Interviewer: The target is a flowering-plant protein containing the CCR4-Not complex Not N-terminal domain: MLDPFRHGSQPKTPGRREIDRVLKKVQEGVEVFDSIWNKVYFTENANQKEKFEADLKKEIEKLQRYRDQIKTWIQSSEIKDKKKLVPLMSSLSWMLARLLNEK

The starting antibody Fv is: VH: EVQLVQSGAEVKKPGSSVKVSCKASGYTSTARRLHWVRQAPGQGLEWIGYIHTLDGNTKYAQKFQGRVTLTSDKSTSTAYMELSSLRSEDTAVYYCARADPLYPVLDVWGQGTTVTVSS VL: DIQMTQSPSSLSASVGDRVTITCRASEHIGNYLSWYQQKPGKVPKLLIYNANFLEEGVPSRFSGSGSGTDFTLTISSLQPEDVATYYCQHLGPHTATFGQGTRLEIK

Predicted structure:
């Protein structure tokens, strides 16, 4: 038996609208990430570069959280249409891993 | 729906310059890398460079360094490629193409602009 | 600069044949490899992204595989409408490189 003091509080399978909202947030976050990453690449001033790198770290952390959420959805048997999720997860994973290798 | 519409065909003399435009419509964001690619008759695709349309930063293929200038105008959603010191070998179809920041591919292509360089 | 080498440069095959085109990168590029189809007089069309994901609307007879330096595009059963030149492409954060192309014809 599940925890009897938390009945009715179990996480619900996300609806289509929630998945679409997260996909949109990922798209927006990747655009912000790309902009900051481009600035890190072109910036030669050490103080400015350090500031952009700190901003980049914050964006990476947000994207990692979305990646982990999408991973959970891909593993769920209750989500049947994973057509958009699998390639998104793959791209996020490669994008984030590449950043670590380029340090 | 995102579309890239390029300026019309051009005929140029050797030694002159050409400026090709690429107008974007249907964008929900302007933070994109816009690439330029050319194809000489009967030849393969050749990368020229890109511009990041938000900040104007550019990167050029070494072959074109010094002869190409990429610019963009956010107010009109139009990017430009200018190629100077034209020679007959520059005769080609010139494409603009948008890179997706999440999926590193050229997902939207302009229709192409034929540039003919003849004496 | 990263170089992309396609093989073969051209090939001729019969309808129904399994067709394989290879692409080799001069250095490791992870899965940042895409495949494009270009029919005569047309703009290039994306087929495969991230090495093995099929673009929406592309027939399922097309597939991609590989990672690192060696990549393959496969057409499981060649159709007449697949006559085209095929290009692999690496798109890095600050560079792009096309293979030289593979011209595919029907016997």
């Amino acid at each position: 038996m599940l925890d009897p003091f938390r009945h009715g509080s179990q996480p619900k399978t996300p609806g289509r609208r929630e998945i679409d909202r997260v996909l949109k947030k990922v798209q927006e976050g990747v655009e912000v990430f790309d902009s900051i990453w481009n600035k890190v690449y072109f910036t030669e001033n050490a103080n400015q570069k350090e500031k952009f790198e700190a901003d980049l770290k914050k964006e990476i952390e947000k994207l990692q959280r979305y990646r982990d959420q999408i991973k959970t959805w891909i593993q769920s048997s209750e989500i049947k249409d994973k057509k958009k999720l699998v390639p998104l997860m793959s791209s996020l994973s490669w994008m984030l891993a590449r950043l670590l290798n380029e340090k | 729906e995102v579309q890239l519409v390029q300026s019309g065909a051009e005929v140029k003399k050797p030694g002159s310059s050409v400026k090709v435009s690429c107008k974007a419509s249907g964008y929900t964001s302007t933070a994109r890398r816009l690439h330029w690619v050319r194809q000489a008759p009967g030849q393969g695709l050749e990368w020229i460079g890109y511009i990041h349309t938000l900040d104007g930063n550019t990167k050029y293929a070494q072959k074109f360094q010094g002869r190409v200038t990429l610019t963009s105008d956010k107010s009109t959603s139009t990017a430009y490629m200018e190629l100077s010191s034209l020679r007959s070998e520059d005769t080609a179809v010139y494409y603009c193409a948008r890179a997706d920041p999440l999926y590193p591919v050229l997902d939207v292509w302009g229709q192409g602009t034929t540039v003919t360089v003849s004496s | 600069d990263i170089q992309m080498t396609q093989s073969p440069s051209s090939l001729s095959a019969s309808v129904g044949d399994r067709v394989t085109i290879t692409c080799r990168a001069s250095e490791h590029i992870g899965n940042y490899l895409s495949w494009y189809q270009q029919k005569p007089g047309k703009v290039p069309k994306l087929l495969i992204y991230n090495a093995n994901f099929l673009e929406e609307g592309v027939p399922s007879r097309f597939s991609g595989s590989g990672s690192g330096t060696d990549f393959t595009l496969t057409i499981s059963s060649l159709q007449p409408e697949d006559v085209a030149t095929y290009y692999c492409q690496h798109l890095g954060p600050h560079t792009a490189t096309f293979g030289q192309g593979t011209r595919l014809e029907i016997k």

Where do they meet?

Designer: On a largely helical surface, including the target's Glu31 to Phe42 and Val86 to Arg98. Target residues go unprefixed, while H: and L: mark the heavy and light chains, each numbered sequentially. All structures and outcomes here are computed, with no experimental check.

Interviewer: H:Pro101 rests on Val30 and Asp34, and H:Leu102 on Val30, Leu88, Ser91 and Leu92. True or false: H:P101R with H:L102F would cost binding.

Designer: True, predicted binding falls, and the baseline stays. The mutant has no reliable pose. Larger side chains may crowd this mostly nonpolar patch, though either substitution could be responsible.

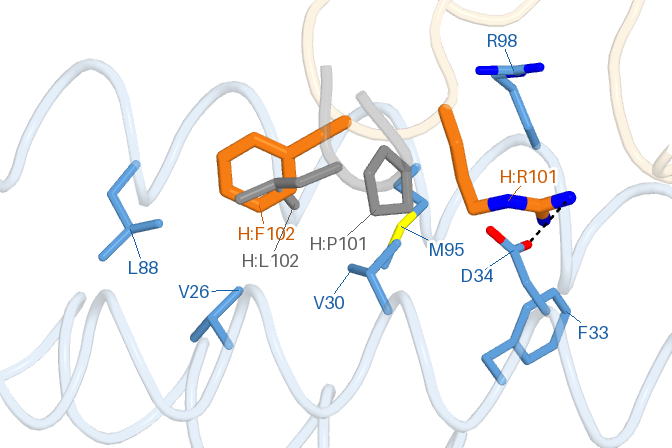
H:P101R and H:L102F near Val30, Asp34 and Leu88, with old side chains gray, new ones orange and target residues blue. Here and below, any dashes link polar atoms that lie close in one sampled model; some don't hold up in repeat predictions, and the text doesn't count them.

Interviewer: L:Asn31 lies against Trp94. Does L:N31S undermine the baseline?

Designer: No, it keeps pace in the prediction, but isn't adopted. Serine makes no lasting contact, suggesting that this touch matters little.

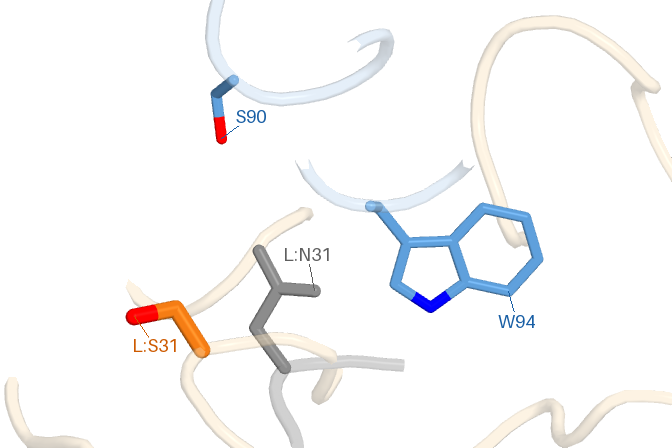
L:N31S beside Ser90 and Trp94.

Interviewer: H:Asp100 has no steady target contact. Is H:D100N predicted to bind more strongly?

Designer: Yes, and it becomes the baseline. Asparagine only grazes Gln27, so contacts explain little. Removing a negative charge near the acidic Glu31 and Asp34 may help.

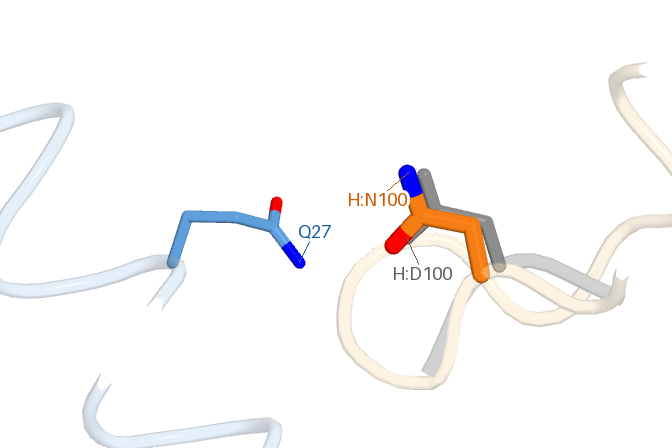
H:D100N beside Gln27.

Interviewer: H:Asn57 packs against Phe42. True or false: H:N57L would cost binding.

Designer: True, predicted binding drops sharply, so we keep asparagine. No dependable pose emerges. Leucine might seem suited to an aromatic neighbor, but perhaps this spot needs a small polar amide.

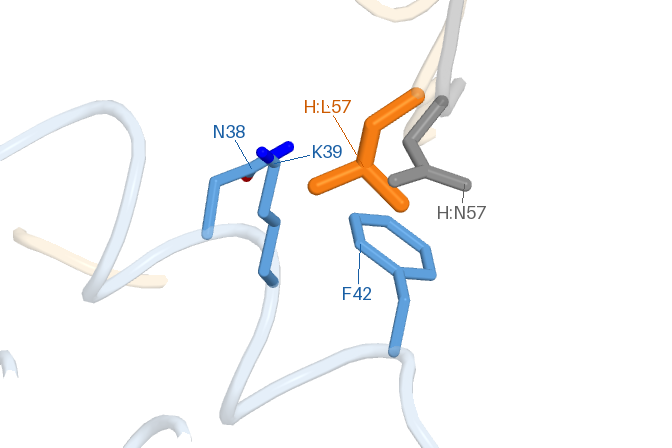
H:N57L, overlaid on the earlier design's pose, near Asn38, Lys39 and Phe42.

Interviewer: L:Phe53 covers Val86, Pro87 and Ser90. Does L:F53L undermine the baseline?

Designer: Yes, severely in the prediction, and phenylalanine stays. The mutant's placement is uncertain. A flat ring probably covers this patch in a way branched leucine cannot.

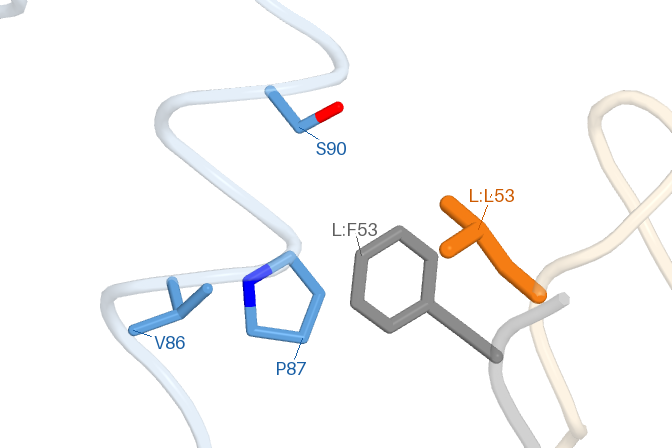
L:F53L with Val86, Pro87 and Ser90.

Interviewer: H:Asp55 skims Ser35, Asn38 and Lys39. L:Tyr32 contacts Trp94 and Arg98 and hydrogen-bonds to Met95's backbone. Is H:D55T with L:Y32E predicted to bind more strongly?

Designer: Yes, and both carry forward. Threonine settles against those three neighbors, hydrogen-bonding to Asn38. Glutamate hydrogen-bonds to Trp94 and forms a salt bridge with Arg98. Closer packing and charge pairing are both plausible causes.

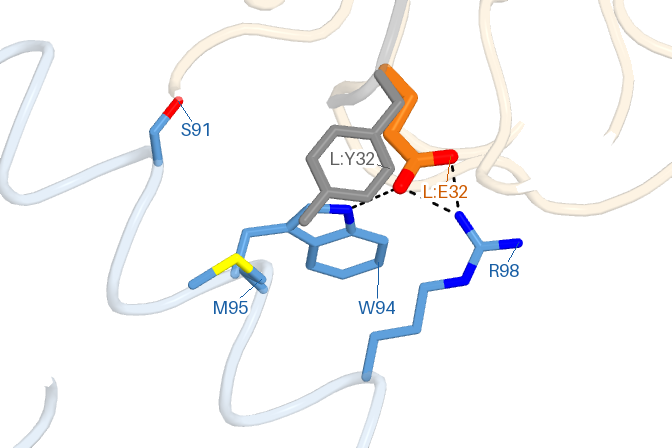
L:Y32E with Trp94, Met95 and Arg98.

Interviewer: H:Tyr27 makes no persistent target contact. True or false: H:Y27N would cost binding.

Designer: False, predicted binding holds, and the baseline stands. Asparagine doesn't engage the target either, which likely explains the indifference.

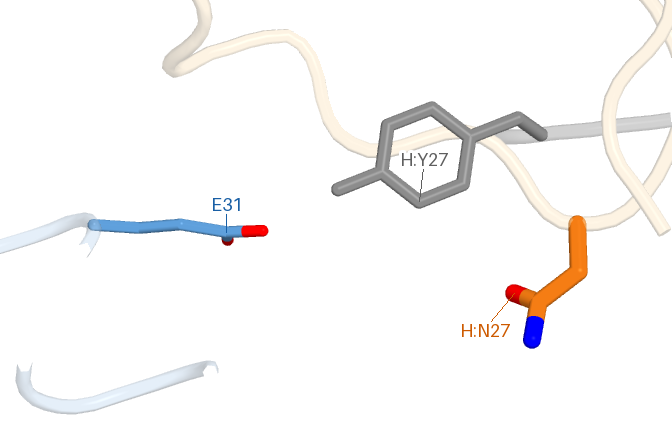
H:Y27N with Glu31.

Interviewer: H:Ser29 hydrogen-bonds to Glu31. H:Asn57 now hydrogen-bonds to Asn38 while touching Phe42. Does H:S29V with H:N57E undermine the baseline?

Designer: Yes, predicted binding weakens, so neither is kept. Valine loses contact, and glutamate touches Asn38 and Phe42 without the hydrogen bond. Either lost bond could matter, though a preference for asparagine would also fit the H:N57L result.

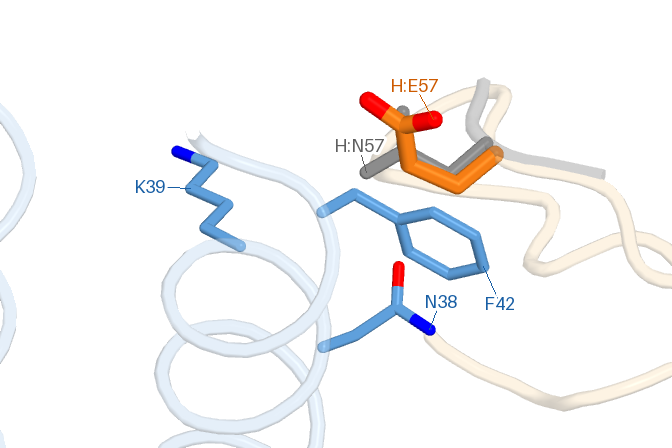
H:N57E near Asn38, Lys39 and Phe42.

Interviewer: The framework residue L:Tyr49 leans on Pro87. Is L:Y49L predicted to bind more strongly?

Designer: No, it appears comparable, and tyrosine stays. Leucine only brushes Pro87, so this ring seems less important than that of L:Phe53.

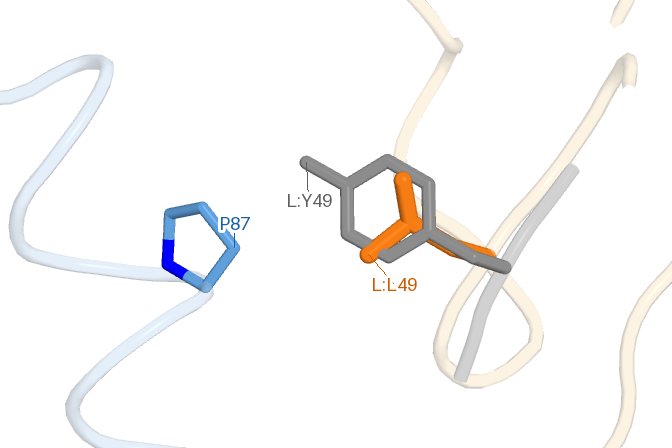
L:Y49L beside Pro87.

Interviewer: L:Glu32 bonds with Trp94 and Arg98. True or false: L:E32D would cost binding.

Designer: False, modelled binding is retained, though we keep glutamate. The shorter aspartate loses the Trp94 hydrogen bond but preserves the salt bridge, suggesting that charge matters more than reach.

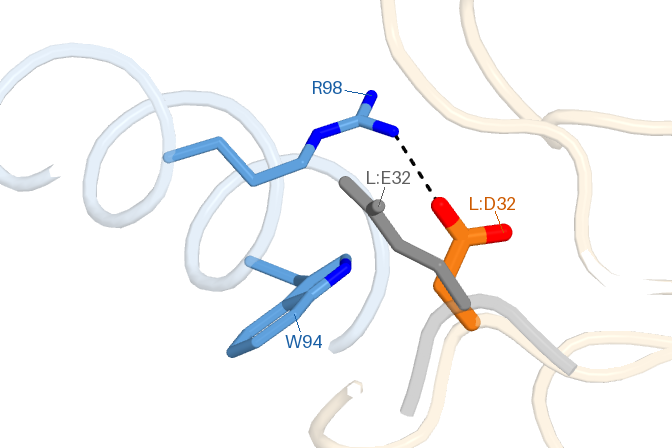
L:E32D with Trp94 and Arg98.

Interviewer: H:His52 hydrogen-bonds to Asp34 and touches Ser35 and Asn38. L:Asn50 hydrogen-bonds to Ser91. Does H:H52F with L:N50D undermine the baseline?

Designer: Yes, the predicted loss is large, and both are dropped. Phenylalanine packs against the same residues but cannot hydrogen-bond, while aspartate still bonds to Ser91. A nonpolar ring among polar neighbors could be costly, as could a partly buried new charge.

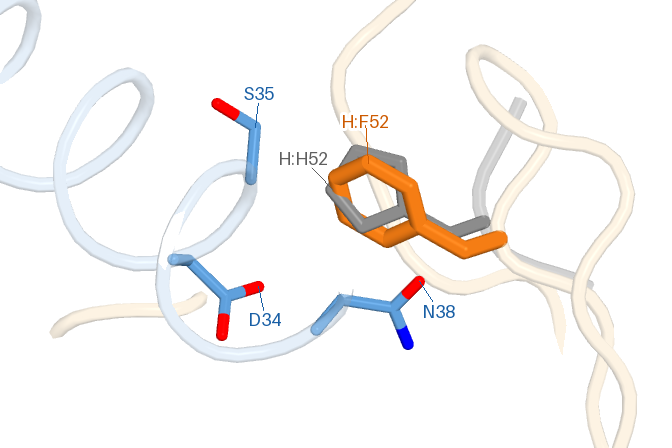
H:H52F with Asp34, Ser35 and Asn38.

Interviewer: H:Arg32 forms a salt bridge with Glu31, and H:Tyr103 lies against Pro87, Leu88 and Ser91. Is H:R32H with H:Y103T predicted to bind more strongly?

Designer: No, it looks about equal, and the baseline remains. Histidine loses contact and threonine just reaches Ser91. The contacts don't explain why such losses are tolerated.

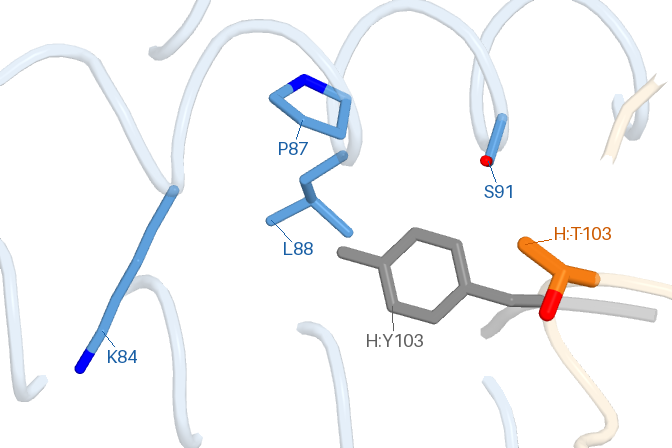
H:Y103T near Pro87, Leu88 and Ser91.

Interviewer: H:Tyr50 hydrogen-bonds to Asn38. True or false: H:Y50V would cost binding.

Designer: False, predicted binding is preserved, with no change of baseline. Valine makes no steady contact, but H:Lys59 now meets Phe42, perhaps compensating.

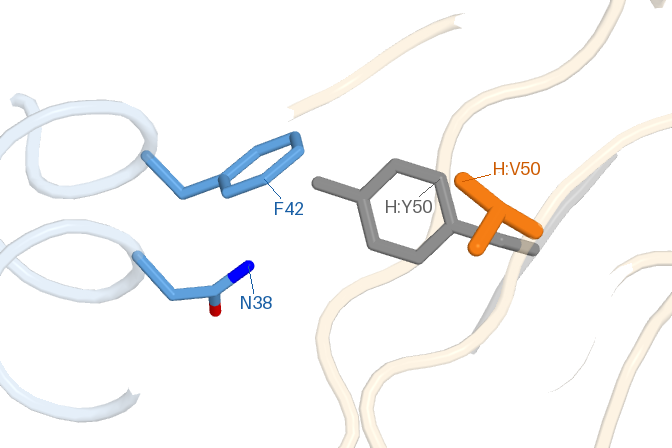
H:Y50V with Asn38 and Phe42.

Interviewer: L:Gly30 scarcely reaches Trp94. Does L:G30V undermine the baseline?

Designer: No, it is predicted to keep pace, and glycine stays. Valine does pack against Trp94, but extra contact there apparently adds little.

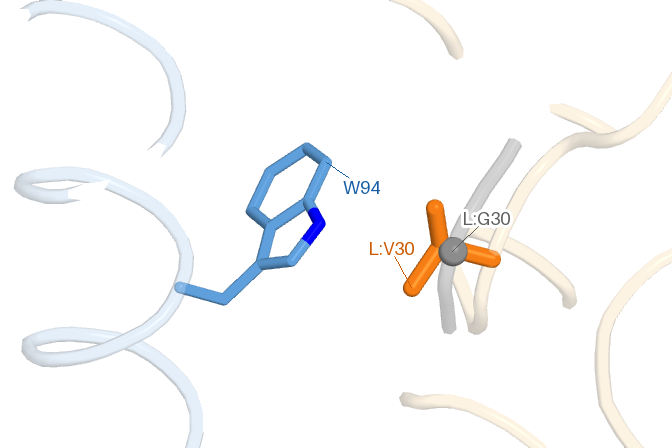
L:G30V beside Trp94.

Interviewer: L:His94 sits against Tyr41. Is L:H94F predicted to bind more strongly?

Designer: Yes, and it joins the baseline. Phenylalanine contacts Trp37, Asn38, Tyr41 and Phe42. This aromatic cluster probably suits a nonpolar ring, even though H:His52 loses its hydrogen bond to Asp34 and H:Thr55 its bond to Asn38.

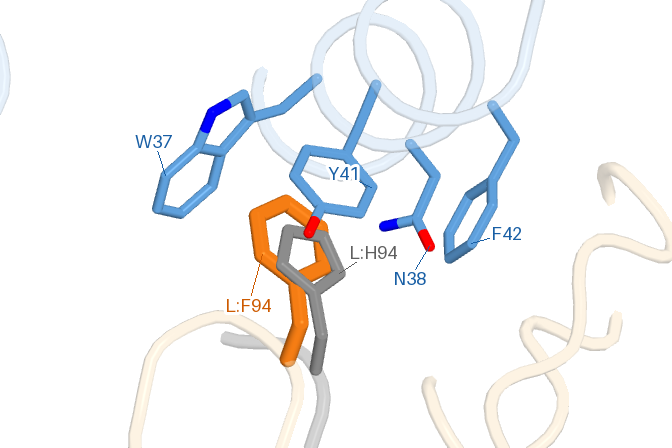
L:H94F among Trp37, Asn38, Tyr41 and Phe42.

Interviewer: H:Ala31 brushes Glu31 and Ser35. True or false: H:A31S would cost binding.

Designer: False, computed binding is about level, and alanine remains. Serine adds a hydrogen bond to Glu31, which may merely replace one to water.

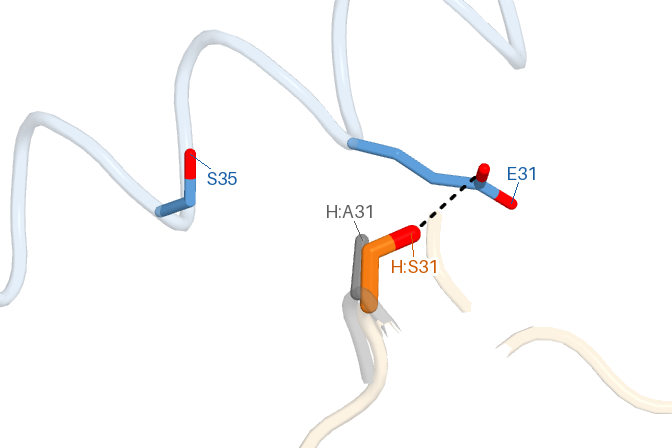
H:A31S with Glu31 and Ser35.

Interviewer: H:Pro104 grazes Ser91, and L:Pro93 contacts Trp37 and Arg98. Does H:P104K with L:P93G undermine the baseline?

Designer: No, it builds on it in the prediction, and both are kept. Lysine has no stable contact and glycine hardly reaches Trp37. However, H:Asn100 gains a hydrogen bond to Gln27, and H:Pro101 packs against Val30 and Asp34. Removing prolines may let the loops settle differently, though neither substitution can be credited alone.

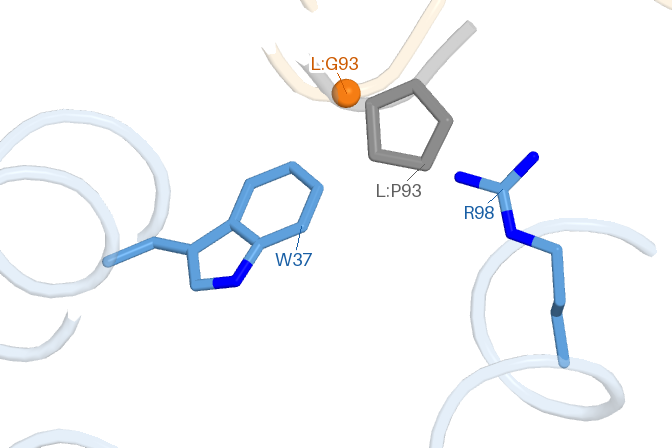
L:P93G near Trp37 and Arg98.

Interviewer: Which design is best overall?

Designer: The one combining H:D55T, H:D100N, H:P104K, L:Y32E, L:P93G and L:H94F. It has a confidently modelled interface and is predicted to bind far better than the start: VH: EVQLVQSGAEVKKPGSSVKVSCKASGYTSTARRLHWVRQAPGQGLEWIGYIHTLTGNTKYAQKFQGRVTLTSDKSTSTAYMELSSLRSEDTAVYYCARANPLYKVLDVWGQGTTVTVSS VL: DIQMTQSPSSLSASVGDRVTITCRASEHIGNELSWYQQKPGKVPKLLIYNANFLEEGVPSRFSGSGSGTDFTLTISSLQPEDVATYYCQHLGGFTATFGQGTRLEIK

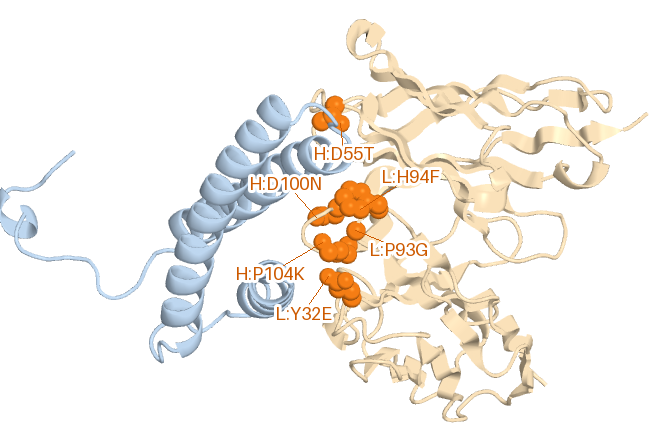
The final complex, with the target pale blue, the binder pale orange and side chains that differ from the start as orange spheres.

Interviewer: What does this target want from a binder?

Designer: The predictions favor phenylalanine at L:53 over Val86 and Pro87, and at L:94 against Trp37, Tyr41 and Phe42. They favor neutral asparagine at H:100 near Gln27, and asparagine at H:57 beside Asn38 and Phe42. With less certainty, because the substitutions came in pairs, they favor an acid at L:32 facing Arg98, threonine at H:55, and lysine at H:104 with glycine at L:93. H:Arg33 pairs with Asp34 in both the starting and final models, but is untested.

They argue against leucine at H:57 or L:53, against enlarging H:Pro101 and H:Leu102 together, and against combining H:H52F with L:N50D. Adding an isolated contact, as at H:31 or L:30, brings no clear predicted gain.